# Fitting a nanobody to a HicA family toxin

The binder covers a patch of β-strands and neighbouring loops on a HicA family addiction module toxin from a Bacteroidales bacterium. This surface is rich in arginine, histidine and tyrosine. All structures and binding outcomes here are computational estimates, and none has been measured.

Target sequence: MKFKIKINEDTSFSDIRLELENLRAAPVTEIPLNHLRKIIEFLGASEVPASGSSVRFRHHILDDHPYYHGYFQIHKIHKGGDKDQIKKNDYSRILHPTLITIIELLEK

Starting nanobody: EVKLVESGGGLVQPGGSLRLSCAASGSTVTLVVMGWYRQTPGKQRDLVADIGDDGRTNYGDSVKGRFTISRDNTKNTVYLQMNSLKPEDTAVYYCYGFNSDNEPYWGQGTQVTVSS

Numbering runs sequentially along each chain, without an antibody scheme. At the start, the binder's framework lies against target Arg56, Arg58, His69 and Tyr71. Among its binding loops, CDR2 meets target Ser51 and Arg56, while CDR3 crosses target Gln73 to His75. Every replacement is made in the current lead, the best binder so far.

## The loops around target His75 and Ser51

Q: Does N99L leave the binder binding better or worse than the starting design?

A: Worse, by prediction. This CDR3 residue only grazes target His75, as either asparagine or leucine. The cost may be indirect: binder Asn102 stops packing against target Gln73, and binder Trp106 loses its hydrogen bond to the backbone of target Tyr68.

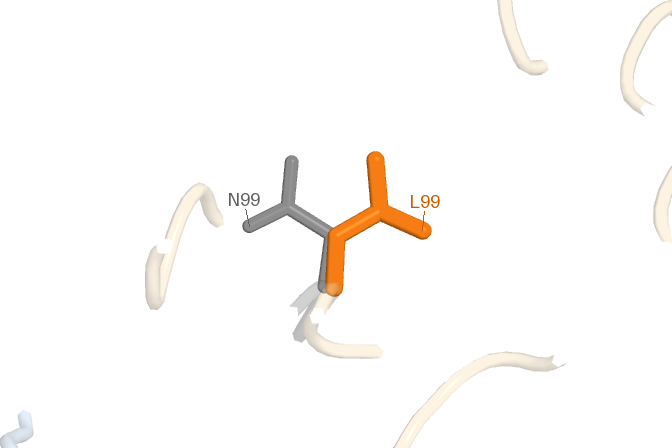
N99L, with no target residue near enough to draw; close-ups show old side chains in gray, new ones in orange and target residues in blue. Dashes in these pictures mark polar contacts in a single prediction; a bond that most other predictions lack is treated as absent in the text.

Q: How is binding affected by V32T with R56N?

A: Positively, in the model, and this design becomes the current lead. Binder position 32 still brushes target His75, and position 56 target Ser51 and Gly52, so contacts do not explain the gain. Shedding a positive charge near a basic surface may help.

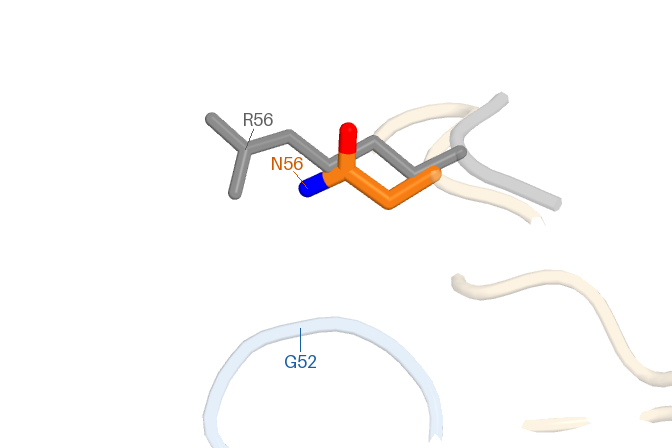
R56N beside target Gly52.

Q: With F98A and S100E, does the binder become less sticky?

A: No, it is predicted to be stickier, and the current lead takes on both. Binder Ala98 keeps the phenylalanine's contact with target Gln73 but leaves target Arg56, while position 100 still skims target His75. Binder Tyr96 loses its hydrogen bond to target Arg56, but new ones link binder Thr32 to target His75 and binder Asp50 and Asn58 to target Ser51. Removing the ring may let the loops settle, though neither replacement is tested alone.

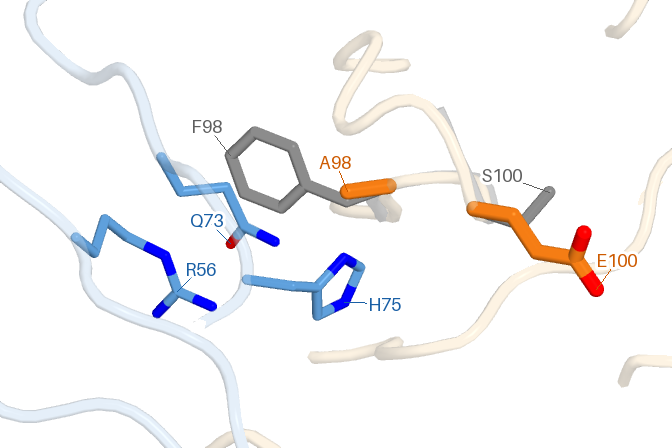
F98A and S100E with target Arg56, Gln73 and His75.

Q: Up, down or flat: how do T32S and D50W affect binding?

A: Sharply down, as computed, with no reliable bound arrangement. In the current lead, binder Thr32 hydrogen-bonds to target His75, while binder Asp50 hydrogen-bonds to target Ser51 and forms a salt bridge with target Arg56. A bulky, uncharged tryptophan cannot supply that charge pairing.

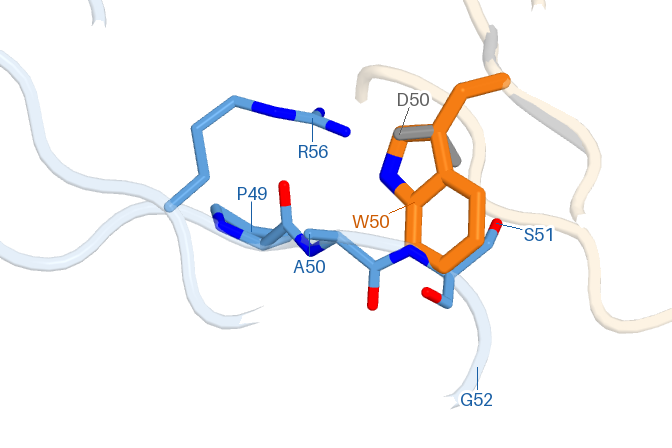
D50W laid onto the earlier design's pose, with target Pro49 to Gly52 and Arg56.

Q: Does V33F with E103D improve binding, or is it a liability?

A: It is a large predicted liability. Both positions previously made only glancing contact. Now binder Phe33 presses against target Ala50, Ser51 and Arg56, and binder Asp103 forms a salt bridge with target Arg93. However, binder Thr32 loses packing against target His75, as does binder Asn58 against target Ala50 and Ser51. The new contacts may displace better ones.

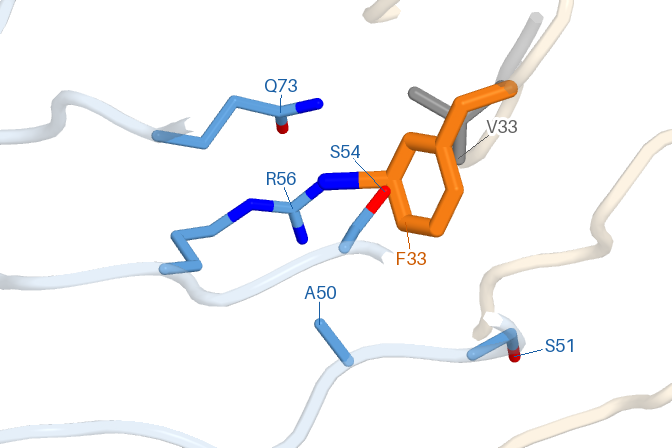
V33F among target Ala50, Ser51, Ser54, Arg56 and Gln73.

Q: What is the likely consequence of I51A for target engagement?

A: Probably no change, and the current lead stands. Either side chain has minimal contact with target Ser51. Binder Asn56 loses its backbone hydrogen bond to that serine and binder Asn58 its packing against target Ala50, at no evident cost.

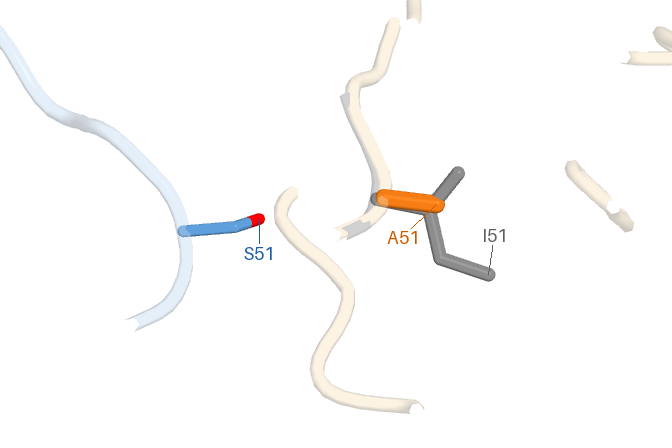
I51A near target Ser51.

## CDR3 and CDR2 across the polar surface

Q: Do D101Y and N102L leave binding better or worse than in the current lead?

A: Worse, the prediction says. Binder Tyr101 rests against target Arg93, giving up aspartate's salt bridge there along with a possible repulsion from target Asp90. Binder Leu102 still covers target Gln73 to His75 but lacks asparagine's side-chain hydrogen bonds, and binder Thr32 loses its hold on that histidine. Either loss of polar chemistry could be responsible.

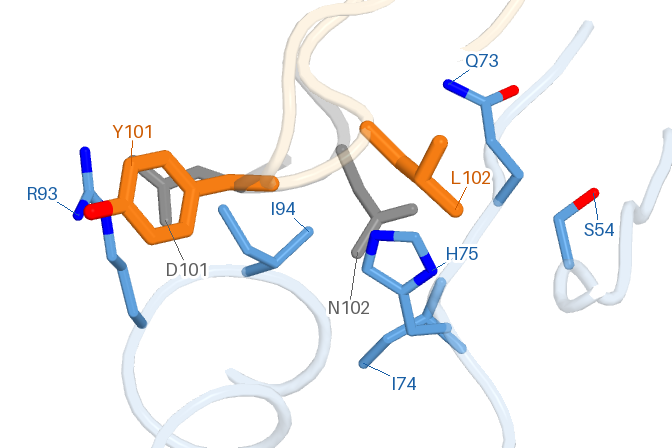
D101Y and N102L with target Gln73 to His75, Arg93 and Ile94.

Q: How is binding affected by D50W alone?

A: Very negatively, in the model, and again no dependable pose emerges. This replacement is therefore damaging even without T32S. Lost bonds to target Ser51 and Arg56, added bulk, or both are the likely cause.

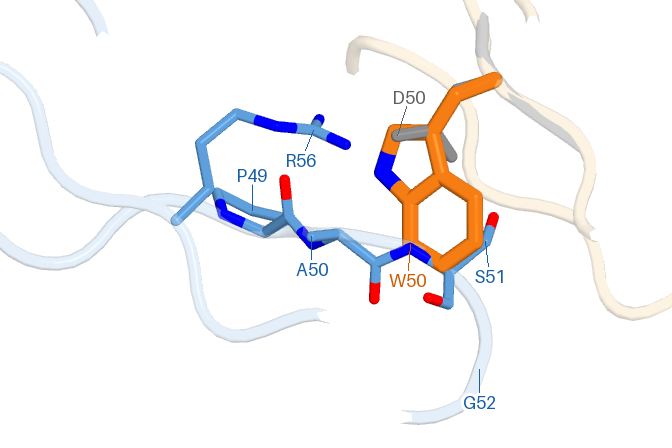
D50W overlaid on the earlier design's pose, beside target Pro49 to Gly52 and Arg56.

Q: With D54E and N58D, does the binder become less sticky?

A: Yes, far less sticky by prediction, and it cannot be placed with confidence. In the current lead, binder Asp54 hardly reaches target Gly52, whereas binder Asn58 lies along target Pro49 to Ser51 and hydrogen-bonds to the proline's backbone. Aspartate cannot donate that bond, making N58D the likelier cause, though it is not isolated.

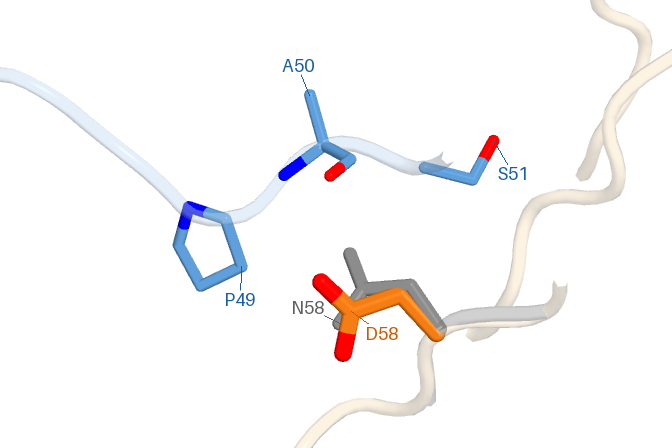
N58D with target Pro49, Ala50 and Ser51.

Q: Up, down or flat: where does N56Y take binding?

A: Down, as modelled. Binder position 56 keeps its backbone hydrogen bond to target Ser51, while binder Arg45 loses a hydrogen bond to target His69. The local contacts offer no explanation.

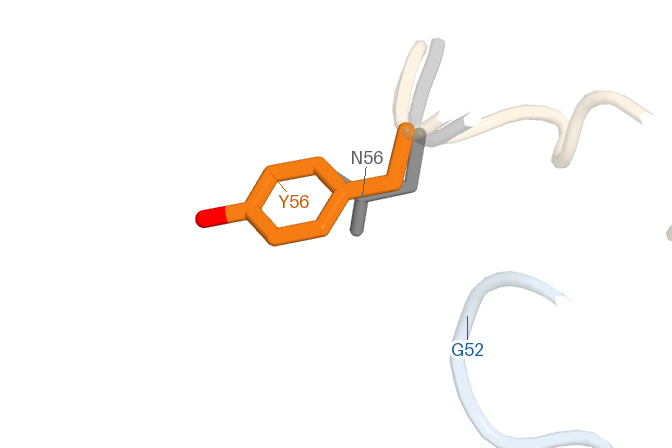
N56Y next to target Gly52.

Q: Does E103M improve binding, or is it a liability?

A: It is a predicted liability. Binder Glu103 only grazes target Tyr67 and Ile94. Methionine settles against that tyrosine, but binder Asn58 loses packing against target Ser51. The added nonpolar contact may not repay the loss of a negative charge near a basic surface.

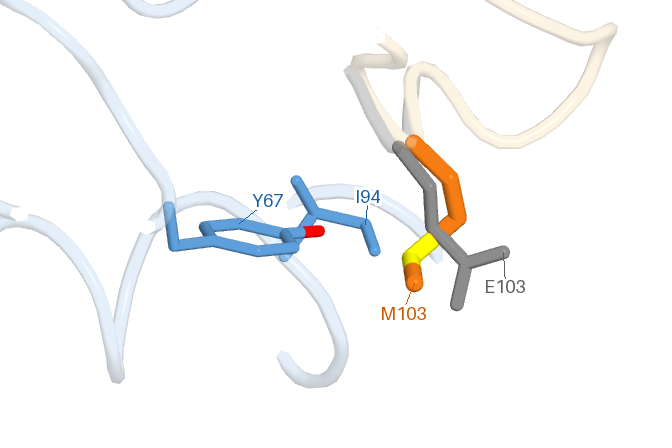
E103M with target Tyr67 and Ile94.

Q: What should N58T with Y96N do to target engagement?

A: Probably little, so the current lead stays. Binder Thr58 gives up asparagine's hydrogen bond to target Pro49 and some packing, but its hydroxyl bonds to target Ser51. Binder Asn96 loses the tyrosine's contacts with target Arg56 and Gln73. Both replacements may be tolerated, or their effects may cancel.

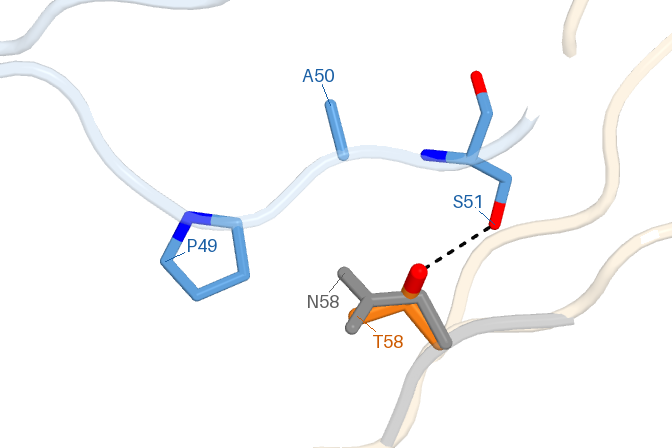
N58T beside target Pro49, Ala50 and Ser51.

Q: Does N58Y leave binding better or worse than in the current lead?

A: Worse, as computed. Binder Tyr58 touches only target Pro49, losing asparagine's hydrogen bonds and its packing against target Ala50 and Ser51. Binder Thr32 and Asp50 lose contacts too. The ring may be too large to lie closely along this loop.

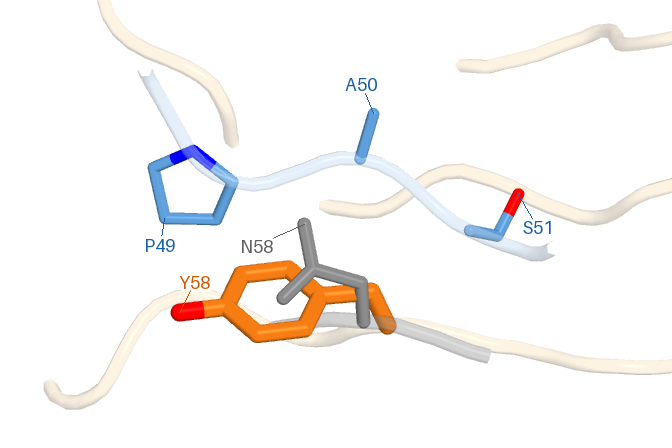
N58Y alongside target Pro49, Ala50 and Ser51.

## CDR3 along target Tyr67 to His75

Q: How is binding affected by Y96E with N102W?

A: Very negatively, by prediction. Binder Glu96 keeps a hydrogen bond to target Gln73 but no longer leans on target Arg56. Binder Trp102 spreads onto target Ser54 and Ile94 while losing asparagine's hydrogen bonds to target Gln73 and His75. Wider coverage seems a poor substitute for those bonds, although either replacement could contribute.

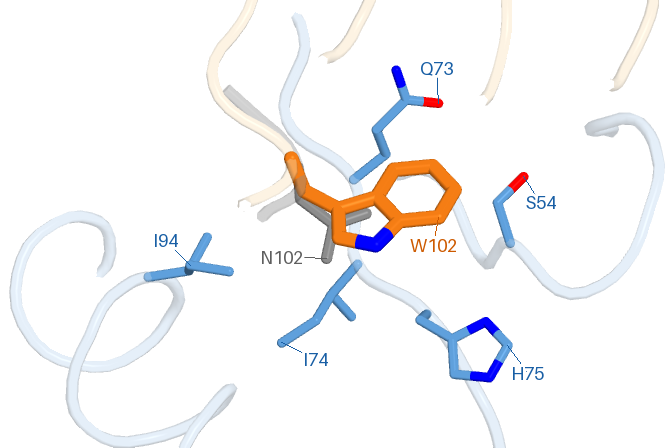
N102W with target Ser54, Gln73 to His75 and Ile94.

Q: With N58G and N102M, does the binder become less sticky?

A: Yes, it is expected to be much less sticky, and no trustworthy complex emerges. The design removes hydrogen-bonding amides from both the contact with target Pro49 and the contact with target Gln73 and His75, which plausibly loosens CDR2 and CDR3 together.

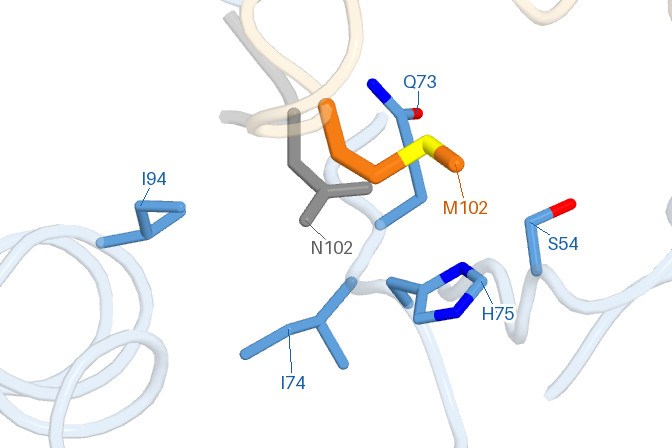
N102M near target Ser54, Gln73 to His75 and Ile94.

Q: Up, down or flat: how does P104Q affect binding?

A: Strongly up, in the model, making this design the current lead. Like proline, binder Gln104 rests against target Tyr67, but its backbone now hydrogen-bonds to that residue and its side chain to the backbone of target Tyr71. Proline has neither a backbone NH nor a polar side chain, which probably explains the gain. Binder Asn102 also gains a hydrogen bond to target Asp90, while binder Asn58 releases target Pro49 and Ala50.

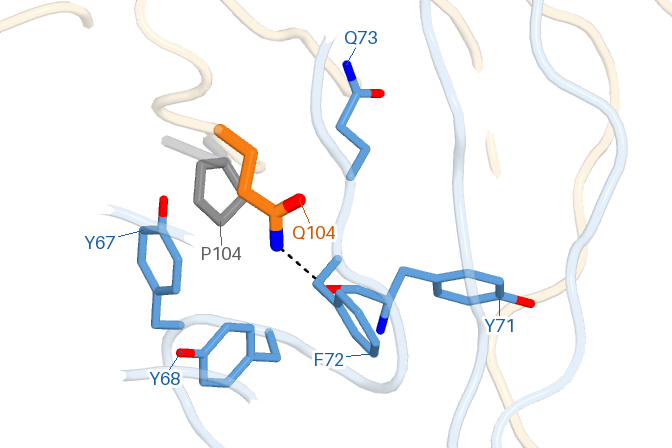
P104Q with target Tyr67, Tyr68 and Tyr71 to Gln73.

Q: Does N102S improve binding, or is it a liability?

A: It improves predicted binding and joins the current lead. Binder Ser102 keeps asparagine's hydrogen bonds to target Asp90 and the His75 backbone, along with its packing against target Ile74 and Ile94. It also nestles against that aspartate and bonds through its own backbone to target Gln73. Binder Glu100 gains contacts with target His75 and Lys87, although binder Thr32, Tyr96 and Asn99 lose hydrogen bonds. A smaller polar residue may let CDR3 sit closer.

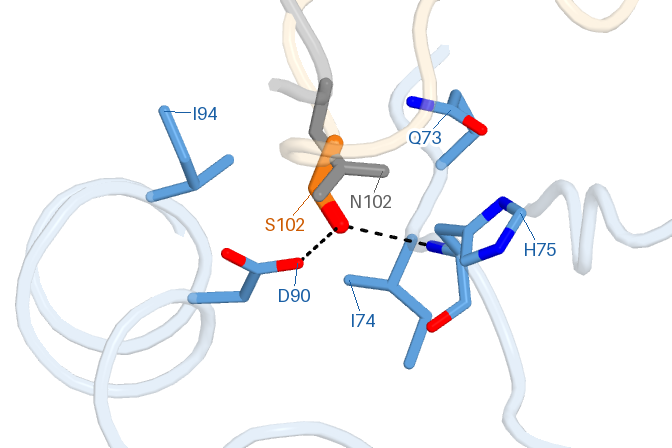
N102S among target Gln73 to His75, Asp90 and Ile94.

## The whole interface

The best design carries V32T, R56N, F98A, S100E, N102S and P104Q. Its modelled interface is confident, and it is predicted to bind far better than the start.

Final nanobody: EVKLVESGGGLVQPGGSLRLSCAASGSTVTLTVMGWYRQTPGKQRDLVADIGDDGNTNYGDSVKGRFTISRDNTKNTVYLQMNSLKPEDTAVYYCYGANEDSEQYWGQGTQVTVSS

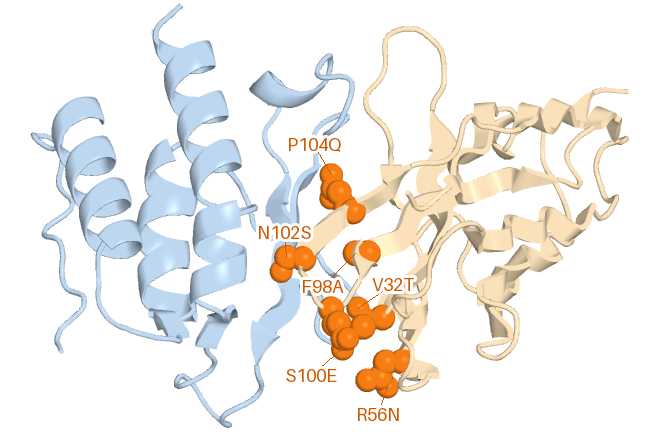
The final complex, with the target pale blue, the binder pale orange and side chains that differ from the start as orange spheres.

The predictions favor a binder that meets this basic surface with well-placed hydrogen bonds. In CDR2, that means Asp50 against target Ser51 and Arg56, with modest, neutral polar residues at binder positions 56 and 58. In CDR3, they favor a small polar serine at 102 and a glutamine at 104 that reaches the target backbone, with Ala98 and Glu100 supported as a pair. Acidic binder Asp101 and Glu103 pair with target Lys87 and Arg93. Framework Tyr37, Gln44, Arg45 and Trp106 also carry the interface, though no design tests them.

The predictions argue against tryptophan at binder position 50, tyrosine at 56 or 58, leucine at 99 and methionine at 103. Large nonpolar residues at 33 and 102 also look unfavorable, although they appear only alongside other replacements.